Side-chain swaps in a minibinder against a bacterial S23 ribosomal protein

The target was a bacterial S23 ribosomal protein, or possibly one domain of it. Its site was a largely helical face, where nonpolar and aromatic side chains lay among small alanines and charged residues.

Target sequence: MAQIQSHRDLIVWQKSMDMVVQVYQLSTHFPSTEIYRLTAQITRSAASVPANIAEGHARGSGKDYAHFLAIAKGSLMETETFLMLAVRLNYLSENQAHPTLYLITEISKMLTTLRNRILQSKN

Starting binder, 75 residues: MSSKVLKKLAKEFKKSPDPFLRYFARFAEAMAAIYEGDKDKLKKSLKQIKKKPDGPPGKAMYDMFLSRAKEVLNQ

Folding the sequences together gives this model.
Amino acid sequence: MAQIQSHRDLIVWQKSMDMVVQVYQLSTHFPSTEIYRLTAQITRSAASVPANIAEGHARGSGKDYAHFLAIAKGSLMETETFLMLAVRLNYLSENQAHPTLYLITEISKMLTTLRNRILQSKN
Amino acid sequence: MSSKVLKKLAKEFKKSPDPFLRYFARFAEAMAAIYEGDKDKLKKSLKQIKKKPDGPPGKAMYDMFLSRAKEVLNQ
Repeated sequence: MAQIQSHRDLIVWQKSMDMVVQVYQLSTHFPSTEIYRLTAQITRSAASVPANIAEGHARGSGKDYAHFLAIAKGSLMETETFLMLAVRLNYLSENQAHPTLYLITEISKMLTTLRNRILQSKN
Repeated sequence: MSSKVLKKLAKEFKKSPDPFLRYFARFAEAMAAIYEGDKDKLKKSLKQIKKKPDGPPGKAMYDMFLSRAKEVLNQ
């Protein structure tokens, strides 16, 4: 049980690290006027995702773990919102953003599944 | 994802006024070593993350990354 959760946690954590890198690459297309605005915000929210997954993984109780996974998902959805805004503002094309938006959706599903299993499982 | 992008990200995050992002840059360098398959560079990068003199407390991040690094190093 713990080994299976650890492997799944590692996979979602690795995917979230990949997402941070993709967000960074996309943010290089943002106008310089956004450096301290949208660029800074999306960079911080993206990097918070793997940090909160790791924090939850390190916790000793399922309740704490589920809490940090919920925080991670919140940061992930904030990152998604900023990417969608960047497309609407024409900083990115839809084709440029699509692989990262797809990855965000994948991570979101994994976080939801993992959190639900933790909250349902006592043994 | 190419190691070139990770190295560029690390260079930029090291300049950030946000200490969390400066700390994150060390993980980006270690990830680049993983993608290059450079076990010696990976071991060196892990030592740098462990020291973390100007990063936030990140034992959880280090432990997760170490787990990933051990999987790669044991291949």

All structures and binding outcomes described here were computed, not measured.

In the starting model, binder helix 1 lay against the target's V21, Y24 and Q25, helix 2 against its M17, V20 and A47, and helix 4 against its L10, W13 and A54. Every swap was made in the binder, and each mutant was built from and compared with the working design, the best found up to that point.

1. When F20Y, F24E, A60G and S67T were introduced, predicted binding weakened, and the mutant was dropped. It could not be placed reliably on the target. Binder F24 had covered the target's M17, V20 and A47, so a carboxylate there plausibly paid for shedding water without finding a partner. The other swaps may also have contributed.

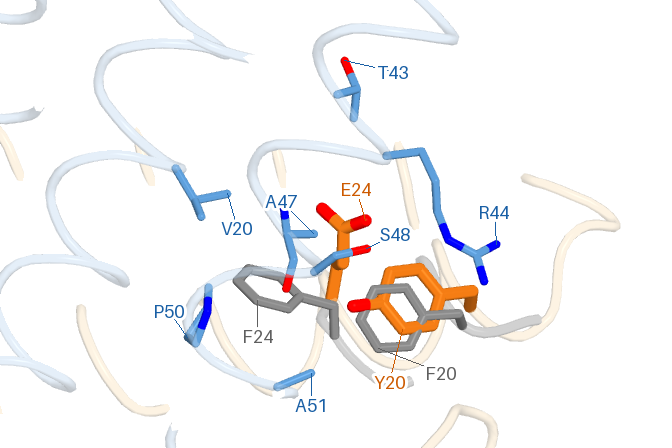
F24E and F20Y laid onto the earlier pose, with old side chains gray, new ones orange and target residues, including V20, R44 and A47, blue. Each close-up shows one of several predicted models, with close polar atoms joined by dashes; only those that persist from model to model count as bonds in the text.

2. L9M, when placed in the working design, shifted predicted binding very favorably, and was carried forward. Like leucine, this helix 1 methionine rested against target V21 and Y24. Binder E12 gained a hydrogen bond to target Y24 and binder F24 reached target P50, while binder F13, R68 and E71 gave up some contact. The flexible, unbranched chain may have let the surfaces settle together better.

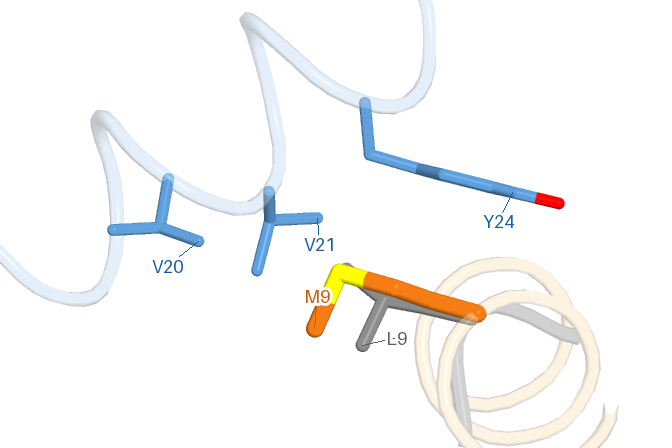
L9M beside target V20, V21 and Y24.

3. Within the binder, the L21Y, F24Y, F27W and Y35T swaps greatly decreased predicted affinity, and were discarded. No dependable arrangement of the complex emerged. Binder L21 had met target T43, and binder F24 and F27 had faced target M17. Enlarging them together probably crowded helix 2, while Y35T removed the tyrosine that had hydrogen-bonded to target D18.

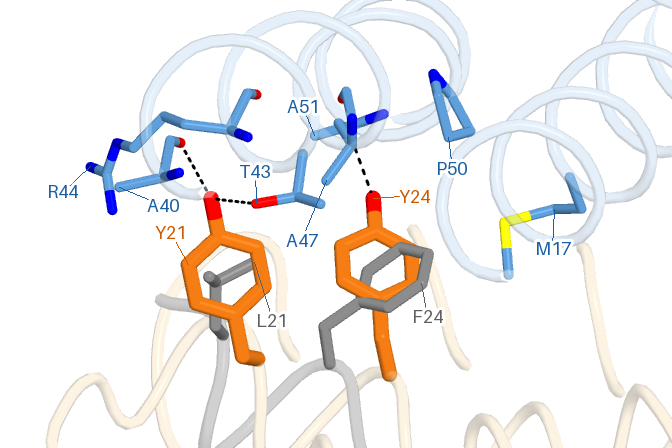
F24Y and L21Y with target M17, T43, R44 and A47.

4. Introducing E12D, S45A, M64F and F65M raised predicted affinity, and this mutant became the working design. Binder D12 kept the hydrogen bond to target Y24, and binder position 45 remained off the interface. In helix 4, F64 took over methionine's contacts with target D9, L10, W13, A54 and H57, and binder M65 still met target W13. These unchanged partners did not explain the gain, and no single swap could be credited.

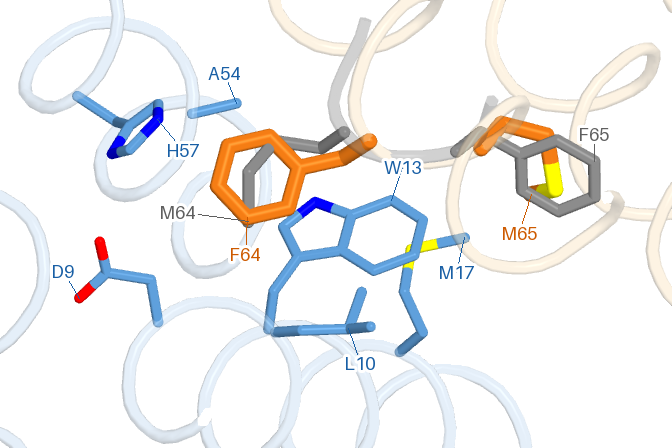
M64F and F65M near target L10, W13, A54 and H57.

5. With Y62Q, the modelled complex seemed more loosely bound, so tyrosine stayed. Neither residue at this helix 4 position touched the target consistently, and contacts gained elsewhere did not account for the decline. The ring may have supported the binder's own fold.

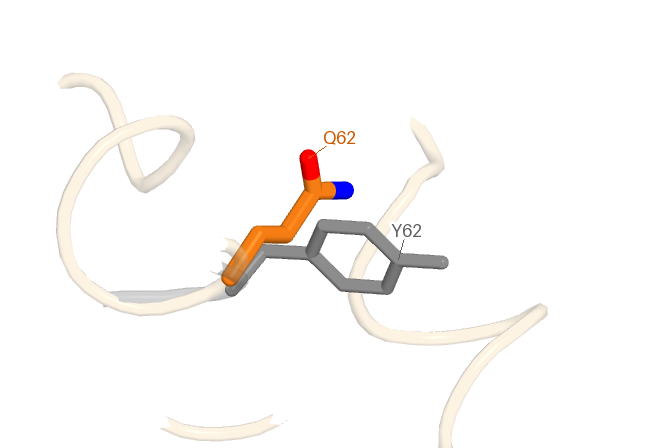
Y62Q, with no target residue close enough to be drawn.

6. When M9Q was introduced, predicted binding weakened sharply, and methionine was retained. The mutant's position on the target became uncertain. Glutamine resembles methionine in length and flexibility, which suggested that its polar amide was a poor partner for target V21 and the ring of target Y24.

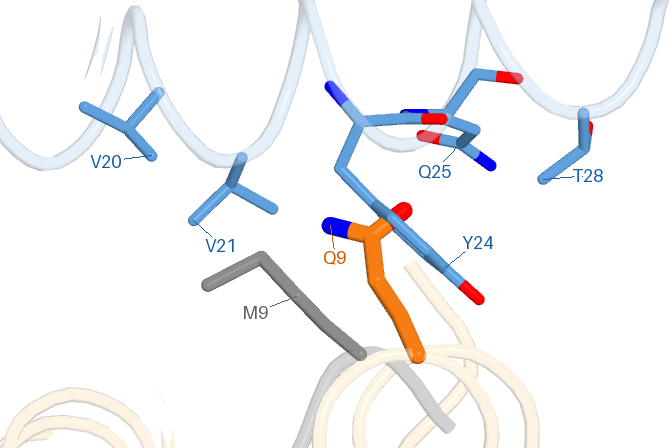
M9Q laid onto the earlier pose, near target V21, Y24 and Q25.

7. M9W, when placed in the working design, shifted predicted binding very unfavorably, and was rejected. Tryptophan kept contact with target Y24 but exchanged target V21 for V20 and T43, and binder D12 no longer nestled against that tyrosine. Hydrophobicity alone was apparently not enough, the rigid indole perhaps being too large.

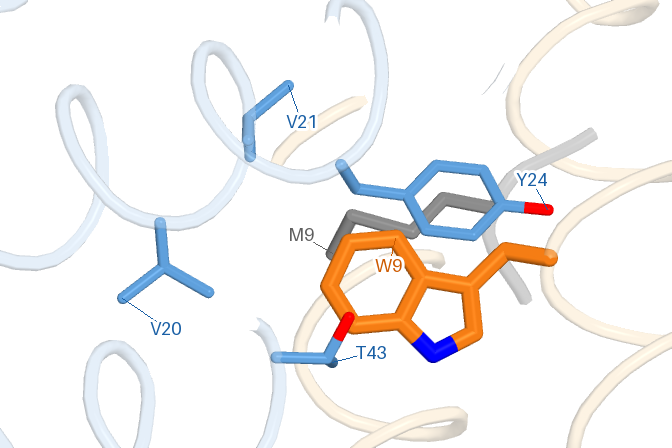
M9W among target V20, V21, Y24 and T43.

8. Within the binder, the M1T, M9I, D18N and R68F swaps decreased predicted affinity steeply, and none was kept. Threonine lost methionine's hold on target V21 and Q22, and the neutral asparagine, in the loop before helix 2, gave up the salt bridge to target R44. Isoleucine retained methionine's partners, while phenylalanine added target L10 and W13. The losses, or the branching at position 9, may have outweighed that new surface.

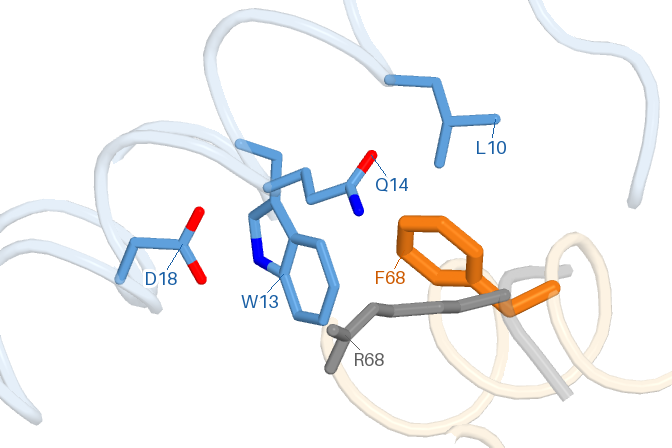
R68F with target L10, W13, Q14 and D18.

9. Introducing L21R greatly lowered predicted affinity, and leucine stayed. This helix 2 leucine had leaned on target T43, whereas arginine met target A51 with the binder docked differently. A long, positive side chain was probably hard to accommodate in the original arrangement, near target R44.

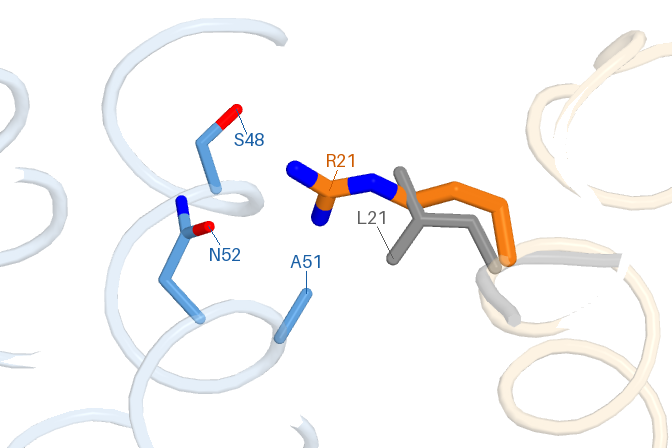
L21R with the old binder laid onto the new pose, near target S48, A51 and N52.

10. With F64L, the modelled complex seemed about as tightly bound, and the working design was unchanged. Leucine preserved the contacts with target W13, A54 and H57 but fell short of target D9 and L10. Nonpolar cover of the shared patch thus appeared to matter more than an aromatic ring.

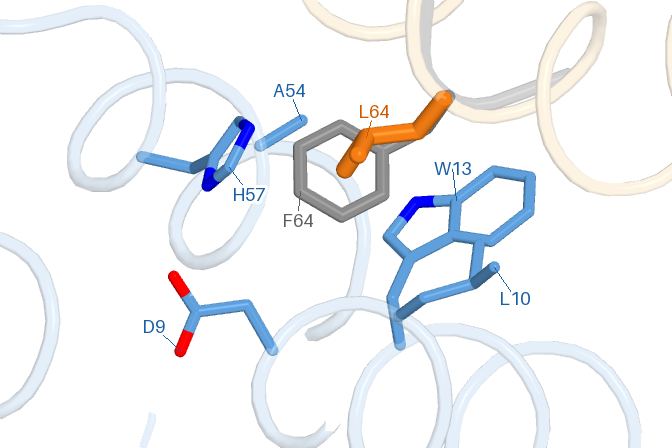
F64L beside target D9, L10, W13, A54 and H57.

11. When L6F, M9Q, F24Y and M65T were introduced, predicted binding became much weaker, and the mutant was set aside. Modelling gave no trustworthy binding mode. The swaps added bulk beside target V21 and polar groups where the binder had covered target Y24, V20 and W13. M9Q had been very damaging alone, so little could be inferred about the others.

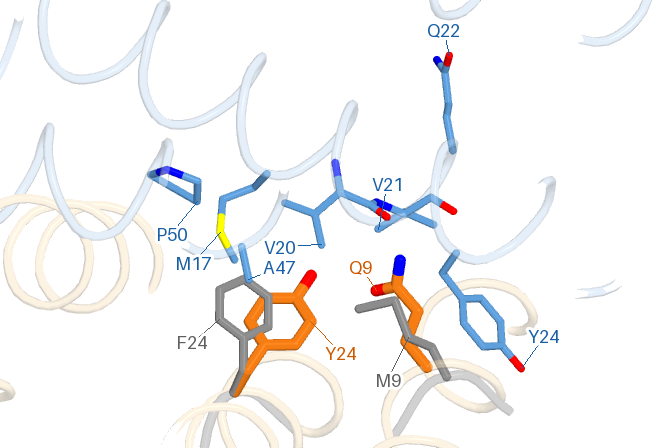
F24Y and M9Q laid onto the earlier pose, near target M17, V21, Y24 and A47.

12. M65Y, when placed in the working design, moved predicted binding far in the unfavorable direction, and was not adopted. Tyrosine still lay against target W13, although binder M61 lost touch with target P50. Since earlier designs had accommodated phenylalanine here, the hydroxyl, or crowding beside the binder's newer F64, was a possible cause.

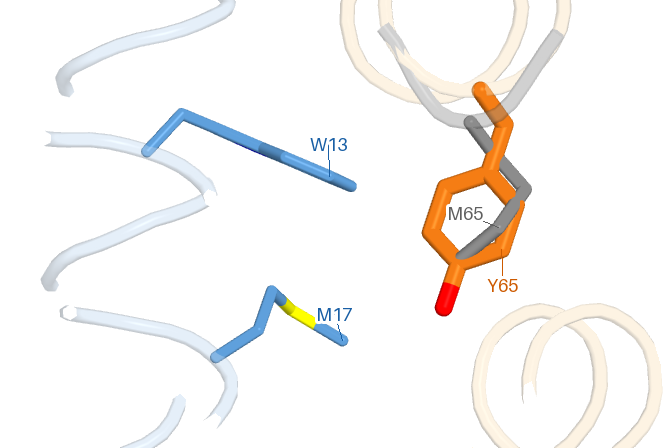
M65Y next to target W13 and M17.

13. Within the binder, the F13K swap decreased predicted affinity, and phenylalanine remained. This helix 1 ring had spanned target Y24 and T43, but lysine reached only Y24. Its slender, charged chain presumably replaced only part of the ring's nonpolar surface.

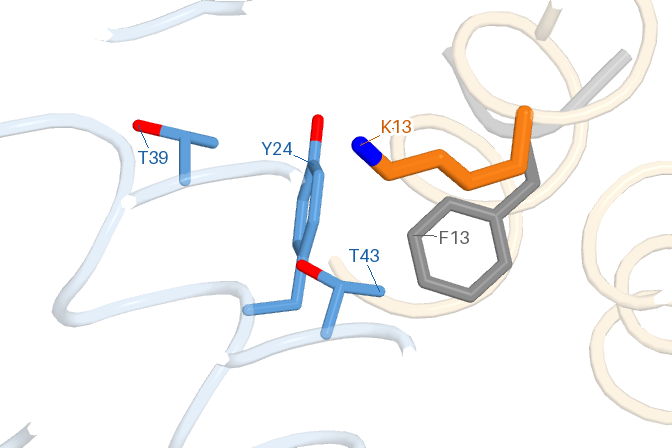
F13K with target Y24, T39 and T43.

14. Introducing K8G, Y35R, A60F and M61F lowered predicted affinity considerably, and the mutant was dropped. Glycine made a backbone hydrogen bond to target Y24, and arginine a salt bridge to target D18. However, binder positions 60 and 61 both lost target A54, with F60 meeting target A58 instead. The rings may have propped helix 4 away, and glycine may have destabilized helix 1.

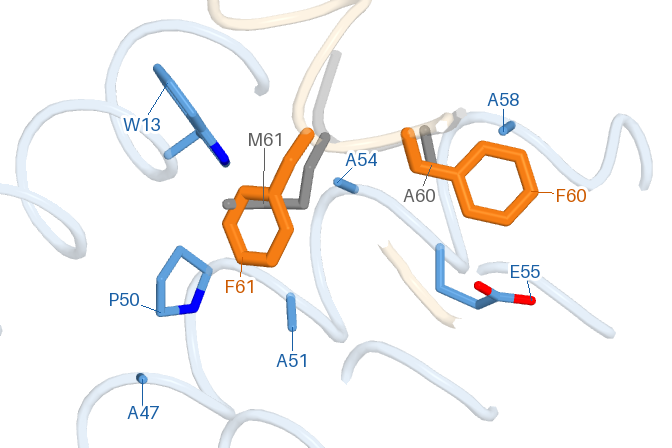
M61F and A60F near target W13, P50, A54 and A58.

15. With M1G, V5M, F13Y and F24L, the modelled complex seemed far more loosely bound, and the swaps were discarded. Methionine added contact with target Y24, and tyrosine hydrogen-bonded to target T43. Yet glycine let go of target V21 and Q22, and leucine kept only target A47, leaving M17, V20 and P50. The lost nonpolar cover was a likely cause, though it was not isolated.

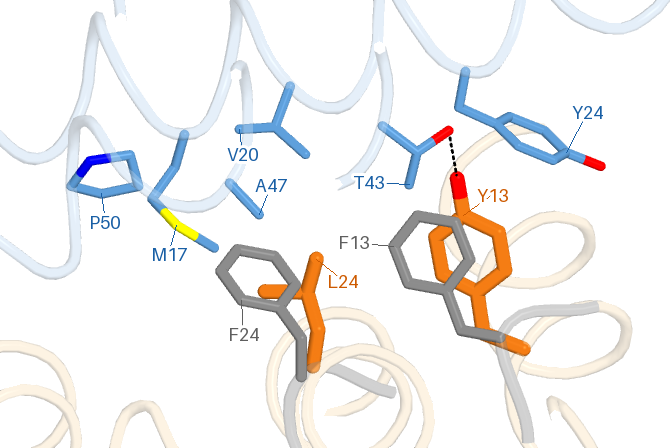
F24L and F13Y among target M17, V20, Y24, T43, A47 and P50.

16. When M9L, F13Y, F20H and F64Y were introduced, predicted binding weakened greatly, and the working design stood. The binder shifted, although its positions 9 and 13 kept their partners. Histidine traded phenylalanine's spread over target R44, A47, S48 and A51 for a hydrogen bond to S48, and binder Y64 lost target A54 and H57. Both added polarity and the reversal of L9M may have contributed.

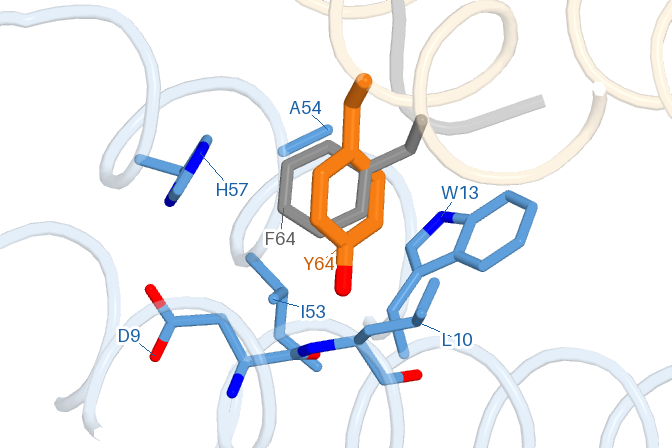
F64Y with target L10, W13, A54 and H57.

17. A60Y, when placed in the working design, shifted predicted binding unfavorably, and alanine was kept. Its methyl group had sat against target A54, whereas tyrosine reached target E55 and A58. Like the earlier phenylalanine here, the ring seemed too large for the close approach of the helices.

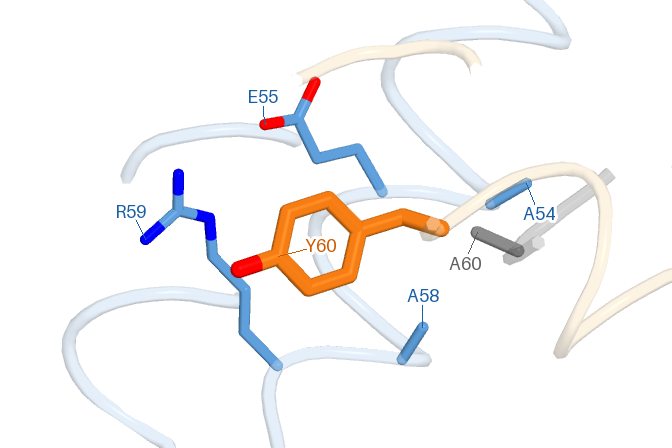
A60Y beside target A54, E55, A58 and R59.

The best design overall was mutant 4, which carried L9M, E12D, S45A, M64F and F65M. It was predicted to bind far better than the start, and its interface was modelled with confidence.

Final sequence: MSSKVLKKMAKDFKKSPDPFLRYFARFAEAMAAIYEGDKDKLKKALKQIKKKPDGPPGKAMYDFMLSRAKEVLNQ

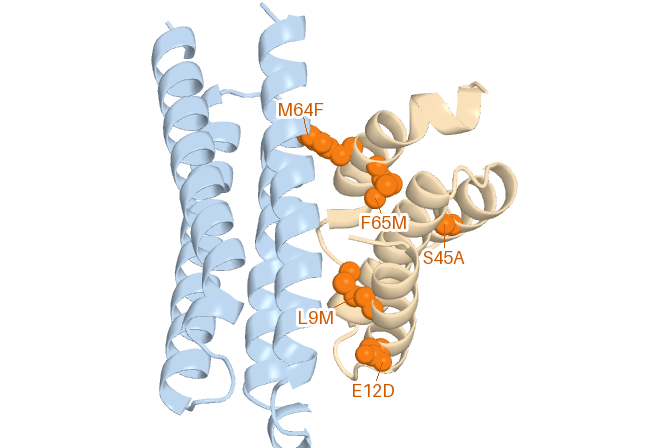
The final complex, with the target pale blue, the binder pale orange and side chains that differ from the start as orange spheres.

The predictions favored a closely fitted nonpolar face across binder helices 1, 2 and 4. The clearest preference was for methionine at binder position 9, against target V21 and Y24, where leucine, glutamine and tryptophan each fared far worse. Single swaps also supported keeping binder F13 and L21 beside target T43, binder M65 on target W13, and binder Y62 off the interface. Binder position 64 accepted phenylalanine or leucine over target W13, A54 and H57, while position 60 favored a small alanine opposite target A54.

Less certainly, because the evidence came from combined swaps, the predictions favored binder F20 and F24 around target A47, binder M61 between target W13 and A54, and the salt bridge from binder D18 to target R44. They disfavored charged or polar groups within the nonpolar face and large rings where the helices came close. New hydrogen bonds or salt bridges did not rescue mutants that had given up that nonpolar fit.